Editing a nanobody against a Rap1a/Tai family immunity protein

The target is a bacterial Rap1a/Tai family immunity protein.

Target sequence: MATSIFRAITKIFLMAITGSAVADGNKLLDQCQTAVQIMDGQNNFNNIEAVKLGQCLGFAAGVKNTLMIMSVPSPVKICWPEEGVSNGQAARILHKYLKDNPQKLHEDETLLAMLSMSEAFACN

Starting nanobody, numbered sequentially along the chain: QVQLVESGGGLVQAGGTLKLSCAASGSISSFFYMAWYRQAPGKQRELVASILGSGRIDYADSVKGRFTISKDNAENTLYLRMNSLKPEDTAVYYCKAARLSSNRISEYWGQGTQVTVSS

Backbone model:
């Protein structure tokens, strides 16, 4: 009786610890399923579906274009803080960089985003 | 298509200076990457210096402090100023440029200019 209850409590505790939220493919699959349906001719979509379209296309373009730029020998070096960088912080860094550098806005957008992070988190 | 034409090579004694130019037939402001490469006889082509975007620069260890890469967007020209030249710098020097357009990378090479450093 007591041993079985202890093992059940231990299993629940371990599952709760291992159930930490992680960024995985499930949300991205849902976003991109919606995006593909719209691109394939779905004419009616709500604001939530429009957001999913933007999220999927933005993510795919960002990854694809970063990999293309990285195909050349590149000196872009970033020293990420150990506490991490939230998406909101990254967006604010990018916005400030673009606003402060209007003379650079003709350059490739993915390169500008990469340089914004490199300048904000410069390596010594 | 963009064409790249190198000039400024030649014969120079060790310790001398040369300035290479790479003239582009179109605007260089659209390239995310411009670079100088070199190839010595019997060796693989190697990166010498690069500019990423609007001025993020990198050099090969063998040329740091001696060579300076720069570009002039108004003249559509990439430069390599080479100081304190050594016989080991003898090579054909090539200009490279890359841009991202139509969801693909496009790379362009010049035909090269010979640099010969005599001891």
């Amino acid at each position: 009786m007591a041993t079985s209850i202890f093992r059940a409590i231990t299993k629940i505790f371990l599952m709760a610890i291992t159930g930490s939220a992680v960024a995985d493919g499930n949300k991205l699959l849902d976003q991109c399923q919606t995006a593909v349906q719209i691109m394939d001719g779905q004419n009616n979509f709500n604001n939530i579906e429009a957001v999913k379209l933007g999220q999927c296309l933005g993510f795919a373009a960002g990854v694809k274009n970063t990999l293309m730029i990285m195909s050349v020998p590149s000196p872009v070096k970033i020293c990420w803080p150990e506490e991490g960088v939230s998406n909101g912080q990254a967006a604010r860094i990018l916005h400030k960089y673009l606003k402060d550098n209007p003379q650079k806005l003709h350059e490739d957008e993915t390169l500008l985003a990469m340089l914004s992070m490199s300048e904000a988190f410069a390596c010594n | 298509q963009v064409q790249l034409v190198e000039s400024g090579g030649g014969l120079v004694q060790a310790g001398g200076t040369l300035k290479l130019s790479c003239a582009a037939s179109g605007s260089i402001s659209s390239f995310f990457y411009m670079a100088w490469y070199r190839q010595a006889p019997g060796k693989q082509r190697e990166l010498v210096a690069s500019i990423l975007g609007s001025g993020r620069i990198d050099y090969a260890d063998s040329v740091k402090g001696r060579f300076t890469i720069s570009k002039d967007n108004a003249e559509n020209t990439l430069y390599l100023r080479m100081n304190s030249l050594k016989p080991e710098d003898t090579a054909v020097y090539y200009c490279k440029a890359a841009r991202l357009s139509s969801n693909r990378i496009s790379e362009y090479w010049g035909q090269g200019t010979q640099v010969t450093v005599s001891s």

All structures and outcomes described here are computed predictions, and none has been measured in an experiment.

1. Q: What happens when the starting nanobody takes F32I in CDR1 and R104Y in CDR3? A: Predicted affinity is lower. One edit trades an aromatic ring for a branched aliphatic group, and the other trades a positive charge for a ring. Neither design can be placed reliably on the target, so contacts cannot explain the difference. The starting design remains the parent.

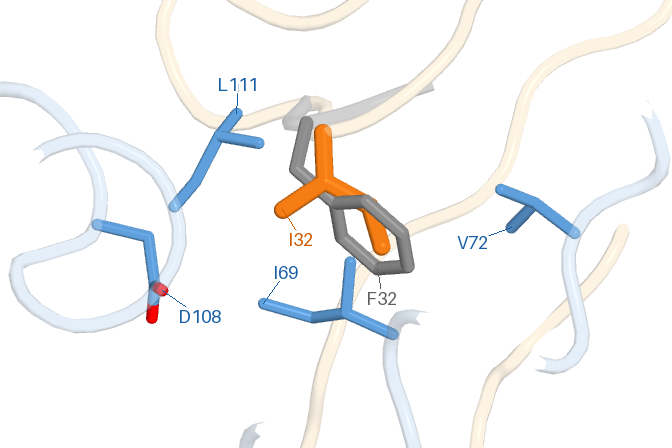
Binder edit F32I, with the old side chain gray, the new one orange, and target residues Ile69, Val72, Asp108 and Leu111 blue. Throughout, dashed lines are the polar contacts of just the one model drawn; the text counts only contacts that most of the models share.

2. Q: How does the parent respond to Y33L in CDR1 and L100I in CDR3? A: The pair is predicted to impair binding. Binder position 33 loses its ring and hydroxyl, while position 100 keeps its size but branches closer to the backbone. With no dependable pose before or after, the cause stays open, and both edits are dropped.

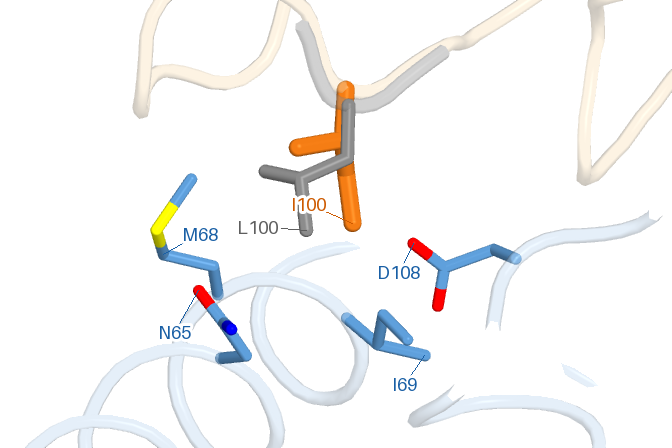
Binder edit L100I, drawn with target residues Asn65, Met68, Ile69 and Asp108.

3. Q: What about editing all three loops, with S29Q in CDR1, G53N and R56V in CDR2, and E107R in CDR3? A: The variant underperforms in silico. The binder gives up a flexible glycine, loses one charge and reverses another. Its placement is as uncertain as the parent's, leaving no contacts to compare, and the parent stays.

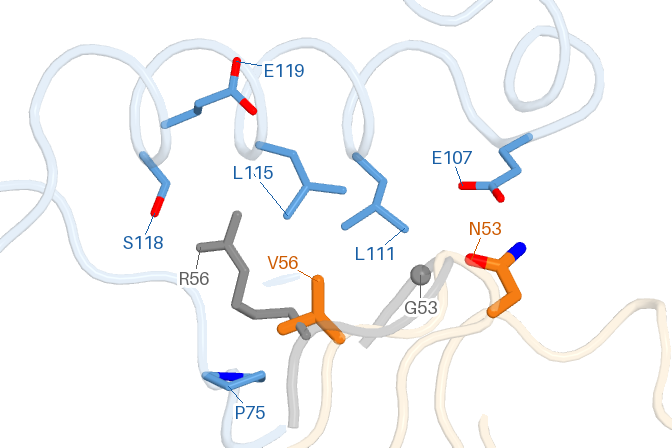
Binder edits R56V and G53N, with target residues including Pro75, Glu107, Leu111 and Leu115.

4. Q: Where do Y33F in CDR1, L52P and S54G in CDR2, and R104S in CDR3 lead? A: They are predicted to diminish binding. Proline restricts a backbone and glycine loosens it, so CDR2 may change shape, but there is no trustworthy pose to check that against. Nothing is carried forward.

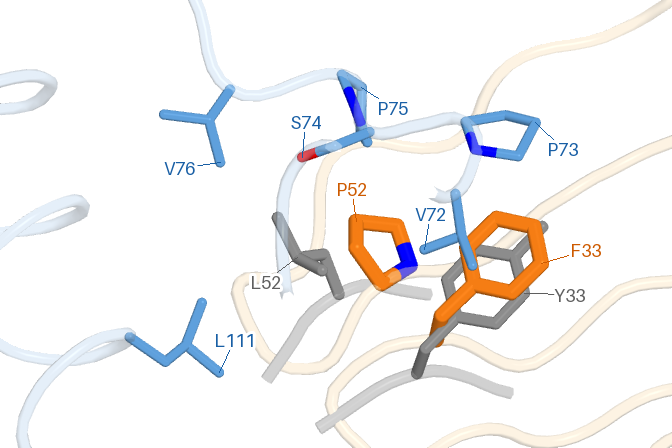
Binder edits L52P and Y33F, with the target stretch from Val72 to Val76 and target Leu111.

5. Q: What comes of two CDR2 edits, S54Y and R56I? A: Predicted affinity is higher, and this variant becomes the parent. A credible pose now appears, although neither new side chain keeps in steady touch with the target. Binder Phe32, Tyr33, Leu52, Ala98, Leu100 and Ile105 gather around a nonpolar patch formed by target Met68, Ile69, Val72 and Pro73. The edits may act indirectly, through loop shape or the loss of a charge, but their own contacts do not explain the gain.

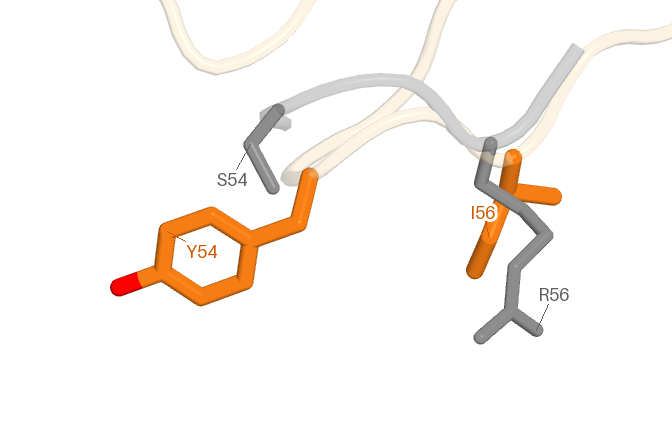
Binder edits R56I and S54Y in an overlay of the two designs, with no target residue near enough to draw.

6. Q: How do Y33N in CDR1 and N103D in CDR3 fare? A: They are predicted to impair binding severely, and the pose is no longer reliable. In the parent, binder Tyr33 rests against target Val72 and Pro73. Binder Asn103 hydrogen bonds to target Lys64, pairs backbones with target Val85, and lies against that residue and neighboring Ser86. A small polar asparagine is probably a poor substitute for the ring, while aspartate removes a side-chain hydrogen bond donor and adds charge. Either edit could be responsible, and neither is kept.

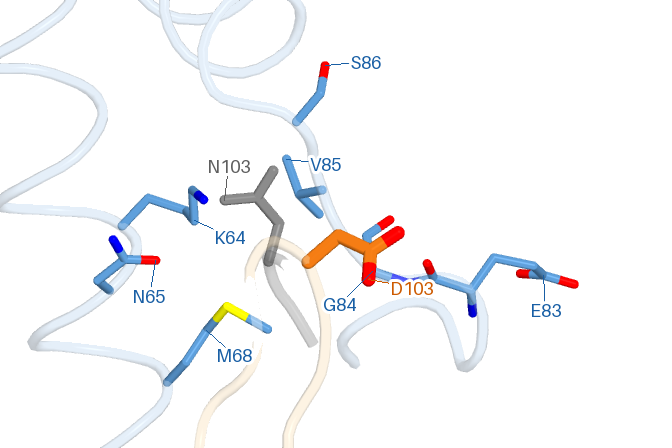
Binder edit N103D in an overlay, with target residues including Lys64, Val85 and Ser86.

7. Q: What follows from A98I and I105K, both in CDR3? A: Predicted affinity is lower, so the parent stands. Binder Ala98 touches target Val72, and binder Ile105 touches target Met68 and Val72, whereas the variant has no settled placement. Isoleucine may crowd the space that alanine fills, and lysine may bring a charge onto a greasy surface that cannot compensate for it.

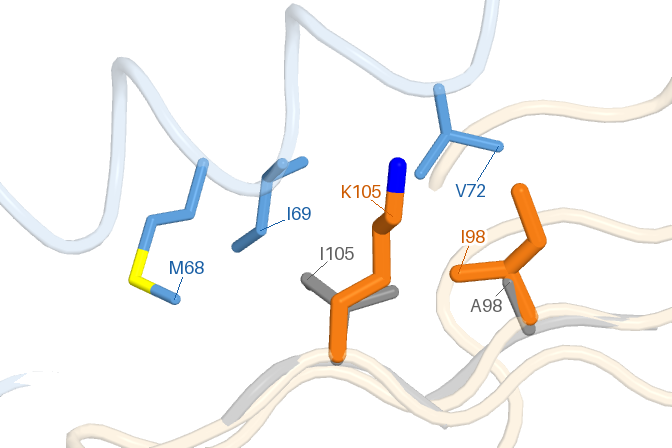
Binder edits I105K and A98I in an overlay, with target Met68, Ile69 and Val72.

8. Q: Suppose F32L and Y33N in CDR1 come with L52W in CDR2 and I105V in CDR3: what then? A: The variant underperforms by a wide margin in silico and is set aside. In the parent, all four positions meet the nonpolar patch, with binder Phe32 against target Ile69 and Val72, and binder Leu52 against target Pro73. Shrinking three side chains while enlarging the fourth plausibly spoils the fit, and no reliable pose survives. Y33N is shared with round 6, which makes it a suspect without isolating it.

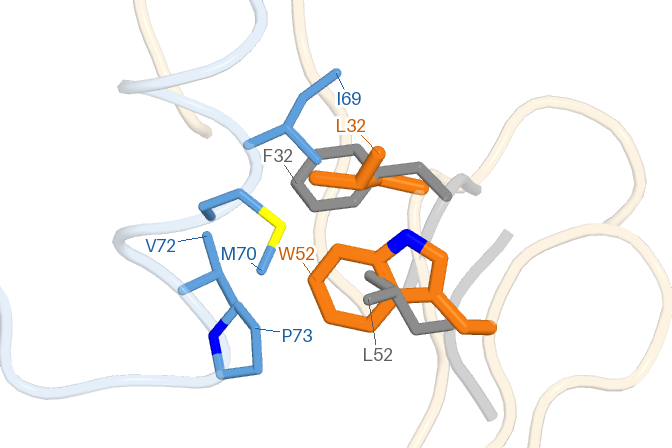
Binder edits L52W and F32L in an overlay, with target Ile69, Met70, Val72 and Pro73.

9. Q: What is the effect of F32Y in CDR1 with A98G, N103A and I105F in CDR3? A: Predicted affinity is far lower, and the parent is retained. The binder adds a hydroxyl near target Ile69 and Val72, loses a methyl group at the same patch, gives up the amide at a position that bonds to target Lys64, and brings a ring toward target Met68. The resulting placement is too uncertain to tell which change matters.

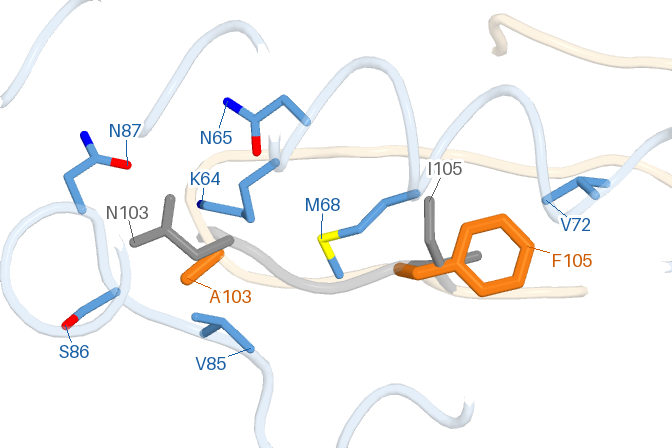
Binder edits N103A and I105F in an overlay, with target residues including Lys64, Met68, Val72 and Val85.

10. Q: How do Y54S and G55L in CDR2 combine with L100K and I105Y in CDR3? A: Together they are predicted to boost binding, and all four enter the parent. Binder positions 54 and 55 previously make no lasting contact. Now the restored Ser54 forms two hydrogen bonds with target Glu107, one involving backbone, and Leu55 nestles against target Lys104, Glu107, Leu111 and Leu115. Binder Lys100 keeps leucine's packing with target Met68 and Ile69, while adding a hydrogen bond to target Asn65 and a salt bridge to target Asp108. Its hydrocarbon stem and charged tip seem suited to this border between nonpolar and polar surface. Binder Tyr105 retains target Met68 and exchanges Val72 for Ser71. The whole pose also shifts: framework Leu47 meets target Pro73, binder Leu52 moves from that proline to target Leu111, binder Ile56 reaches target Pro75, and binder Asn103 loses both hydrogen bonds. No single edit can claim the gain.

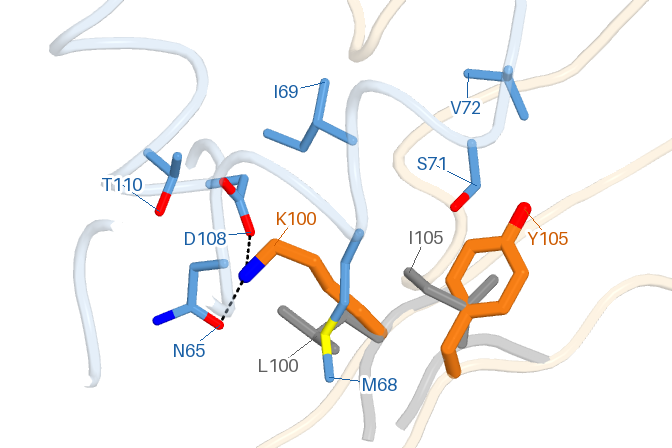
Binder edits L100K and I105Y in an overlay, with target residues including Asn65, Met68, Ile69, Ser71 and Asp108.

11. Q: What do Y33H in CDR1, I56N in CDR2, and Y105R and E107I in CDR3 bring? A: They are predicted to diminish binding sharply, leaving no dependable pose. In the parent, binder Tyr33 lies on target Val72, binder Ile56 on target Pro75 and Leu115, and binder Tyr105 on target Met68 and Ser71. The binder's own Glu107 only grazes the target. Making three packing residues more polar probably costs more than the new isoleucine can repay, and the parent is unchanged.

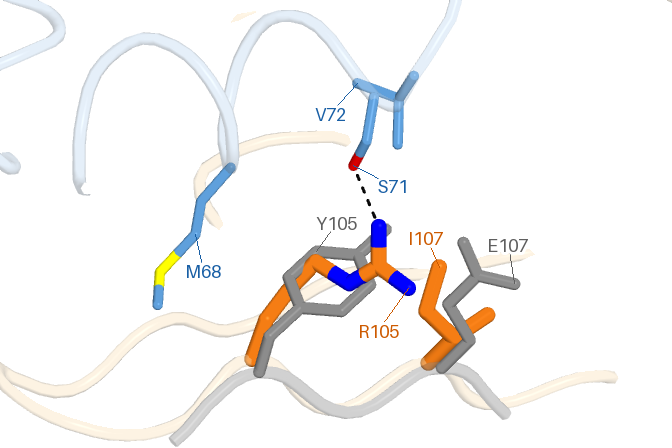
Binder edits Y105R and E107I, with target Met68, Ser71 and Val72.

12. Q: And D58K in CDR2 with K100R in CDR3? A: Predicted affinity is much lower, the placement becomes uncertain, and both edits are discarded. Binder Asp58 sits against target Pro75, and lysine reverses its charge. Arginine preserves the charge of binder Lys100, but its broad, flat tip may not fit the arrangement with target Asn65 and Asp108. This round cannot separate the charge reversal from the seemingly conservative swap.

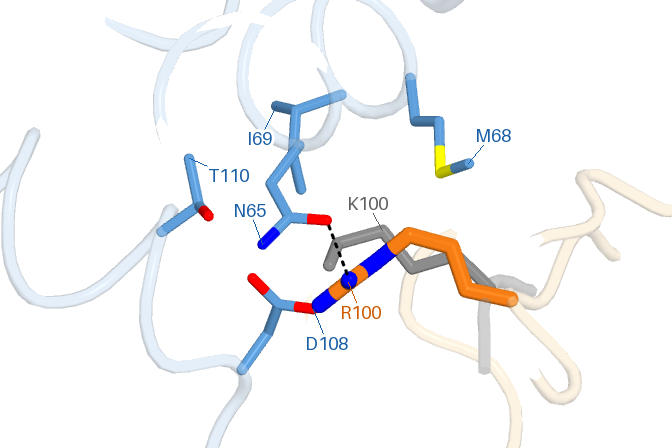
Binder edit K100R, with target Asn65, Met68, Ile69, Asp108 and Thr110.

13. Q: What results from L55F and I56T in CDR2 plus R104Q and Y105I in CDR3? A: The variant underperforms in silico and does not replace the parent. Binder Phe55 still meets target Lys104 and Glu107 but misses Leu111 and Leu115, and binder Thr56 keeps target Pro75 but also loses Leu115. Binder Ile105 holds target Met68 without Ser71, while binder position 104 only brushes that methionine either way. Thinner coverage of the target's helical leucines is a plausible cause, despite some added packing between binder Lys100 and target Asn65.

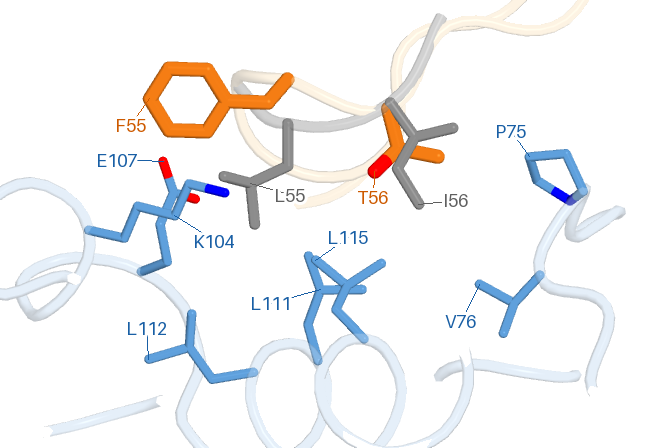
Binder edits L55F and I56T, with target residues including Pro75, Lys104, Glu107, Leu111 and Leu115.

14. Q: How does L55G in CDR2 play out alongside S102R in CDR3? A: The pair is predicted to improve binding and is carried forward. Binder Gly55 gives up the leucine's steady contacts. Binder Arg102 keeps serine's backbone hydrogen bond to target Lys64 and adds a salt bridge with target Glu109, while binder Lys100 gains packing against target Asn65. The new charge pair may outweigh the lost packing, although neither edit is tested alone.

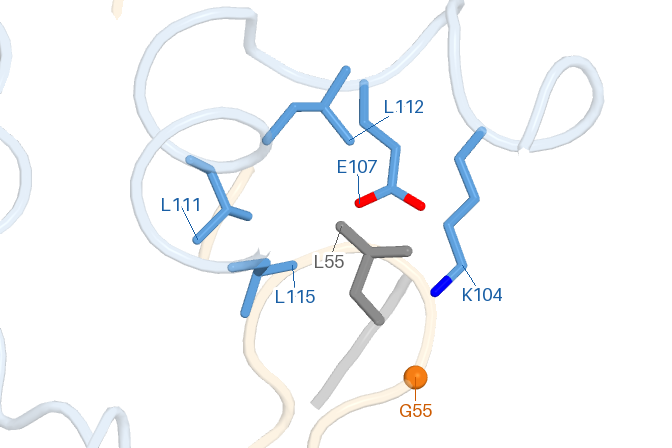
Binder edit L55G, with target Lys104, Glu107, Leu111, Leu112 and Leu115.

15. Q: What happens with L52Y and G55L, both in CDR2? A: The variant outperforms the parent in silico and takes its place. Binder Tyr52 keeps leucine's contact with target Leu111, extends to target Pro75, and hydrogen bonds to the backbone of target Pro73. Tyrosine seems apt here, offering a ring for packing and a hydroxyl for an exposed carbonyl. Binder Leu55 returns to cover target Lys104, Glu107, Leu111, Leu112 and Leu115. This is consistent with round 14 gaining despite the glycine, though it does not prove it.

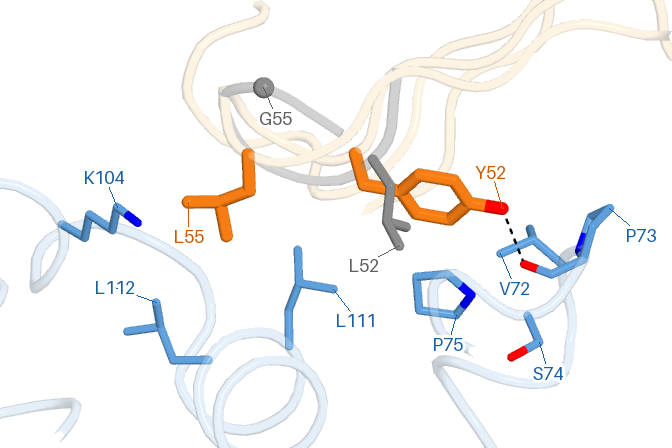
Binder edits L52Y and G55L, with target residues including Pro73, Pro75, Lys104, Leu111 and Leu112.

16. Q: What comes of F32K in CDR1, G53Q and S54T in CDR2, and Y105F in CDR3? A: They are predicted to impair binding greatly, and the parent stays. Lysine puts a charge where binder Phe32 meets target Ile69 and Val72, and glutamine adds bulk where binder Gly53 just skims target Glu107 and Leu111. Threonine may disturb the hydrogen bonds of binder Ser54, and phenylalanine removes the hydroxyl from a residue beside target Ser71. The variant has no reliable pose, so each explanation remains an inference.

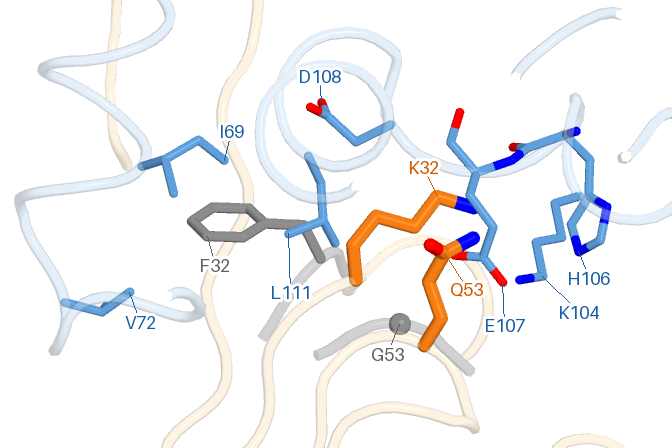
Binder edits F32K and G53Q in an overlay, with target residues including Ile69, Val72, Glu107 and Leu111.

The best design overall comes from round 15 and differs from the start by L52Y, G55L, R56I, L100K, S102R and I105Y. Its predicted affinity is far higher than the starting nanobody's, and its interface is modelled with moderate confidence.

Final nanobody: QVQLVESGGGLVQAGGTLKLSCAASGSISSFFYMAWYRQAPGKQRELVASIYGSLIIDYADSVKGRFTISKDNAENTLYLRMNSLKPEDTAVYYCKAARKSRNRYSEYWGQGTQVTVSS

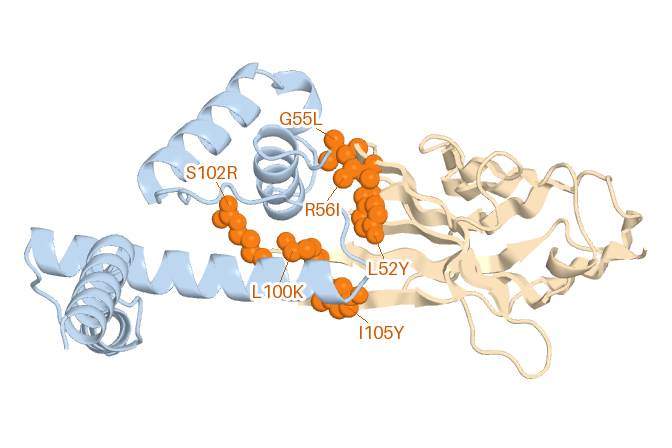
The whole final complex, with the target pale blue, the binder pale orange, and side chains that differ from the start as orange spheres.

The predictions favor a binder that covers two nonpolar areas of this target. For the patch from target Met68 to Pro73, they favor aromatic side chains at binder positions 32, 33 and 105, supported by framework Leu47. For target Pro75, Leu111, Leu112 and Leu115, they favor binder Tyr52, which also bonds to the target backbone, together with aliphatic Leu55 and Ile56.

Around that packing, the predictions favor a partner for each of three consecutive acidic residues: a small hydroxyl at binder position 54 for target Glu107, lysine at binder position 100 for target Asp108, and arginine at binder position 102 for target Glu109.

They disfavor combinations that put charges at binder positions 32 or 105, replace Tyr33, make position 56 polar, enlarge Gly53, or pair D58K with K100R. Because every round changes several residues, these are predicted preferences for combinations, and the share of each residue is inferred.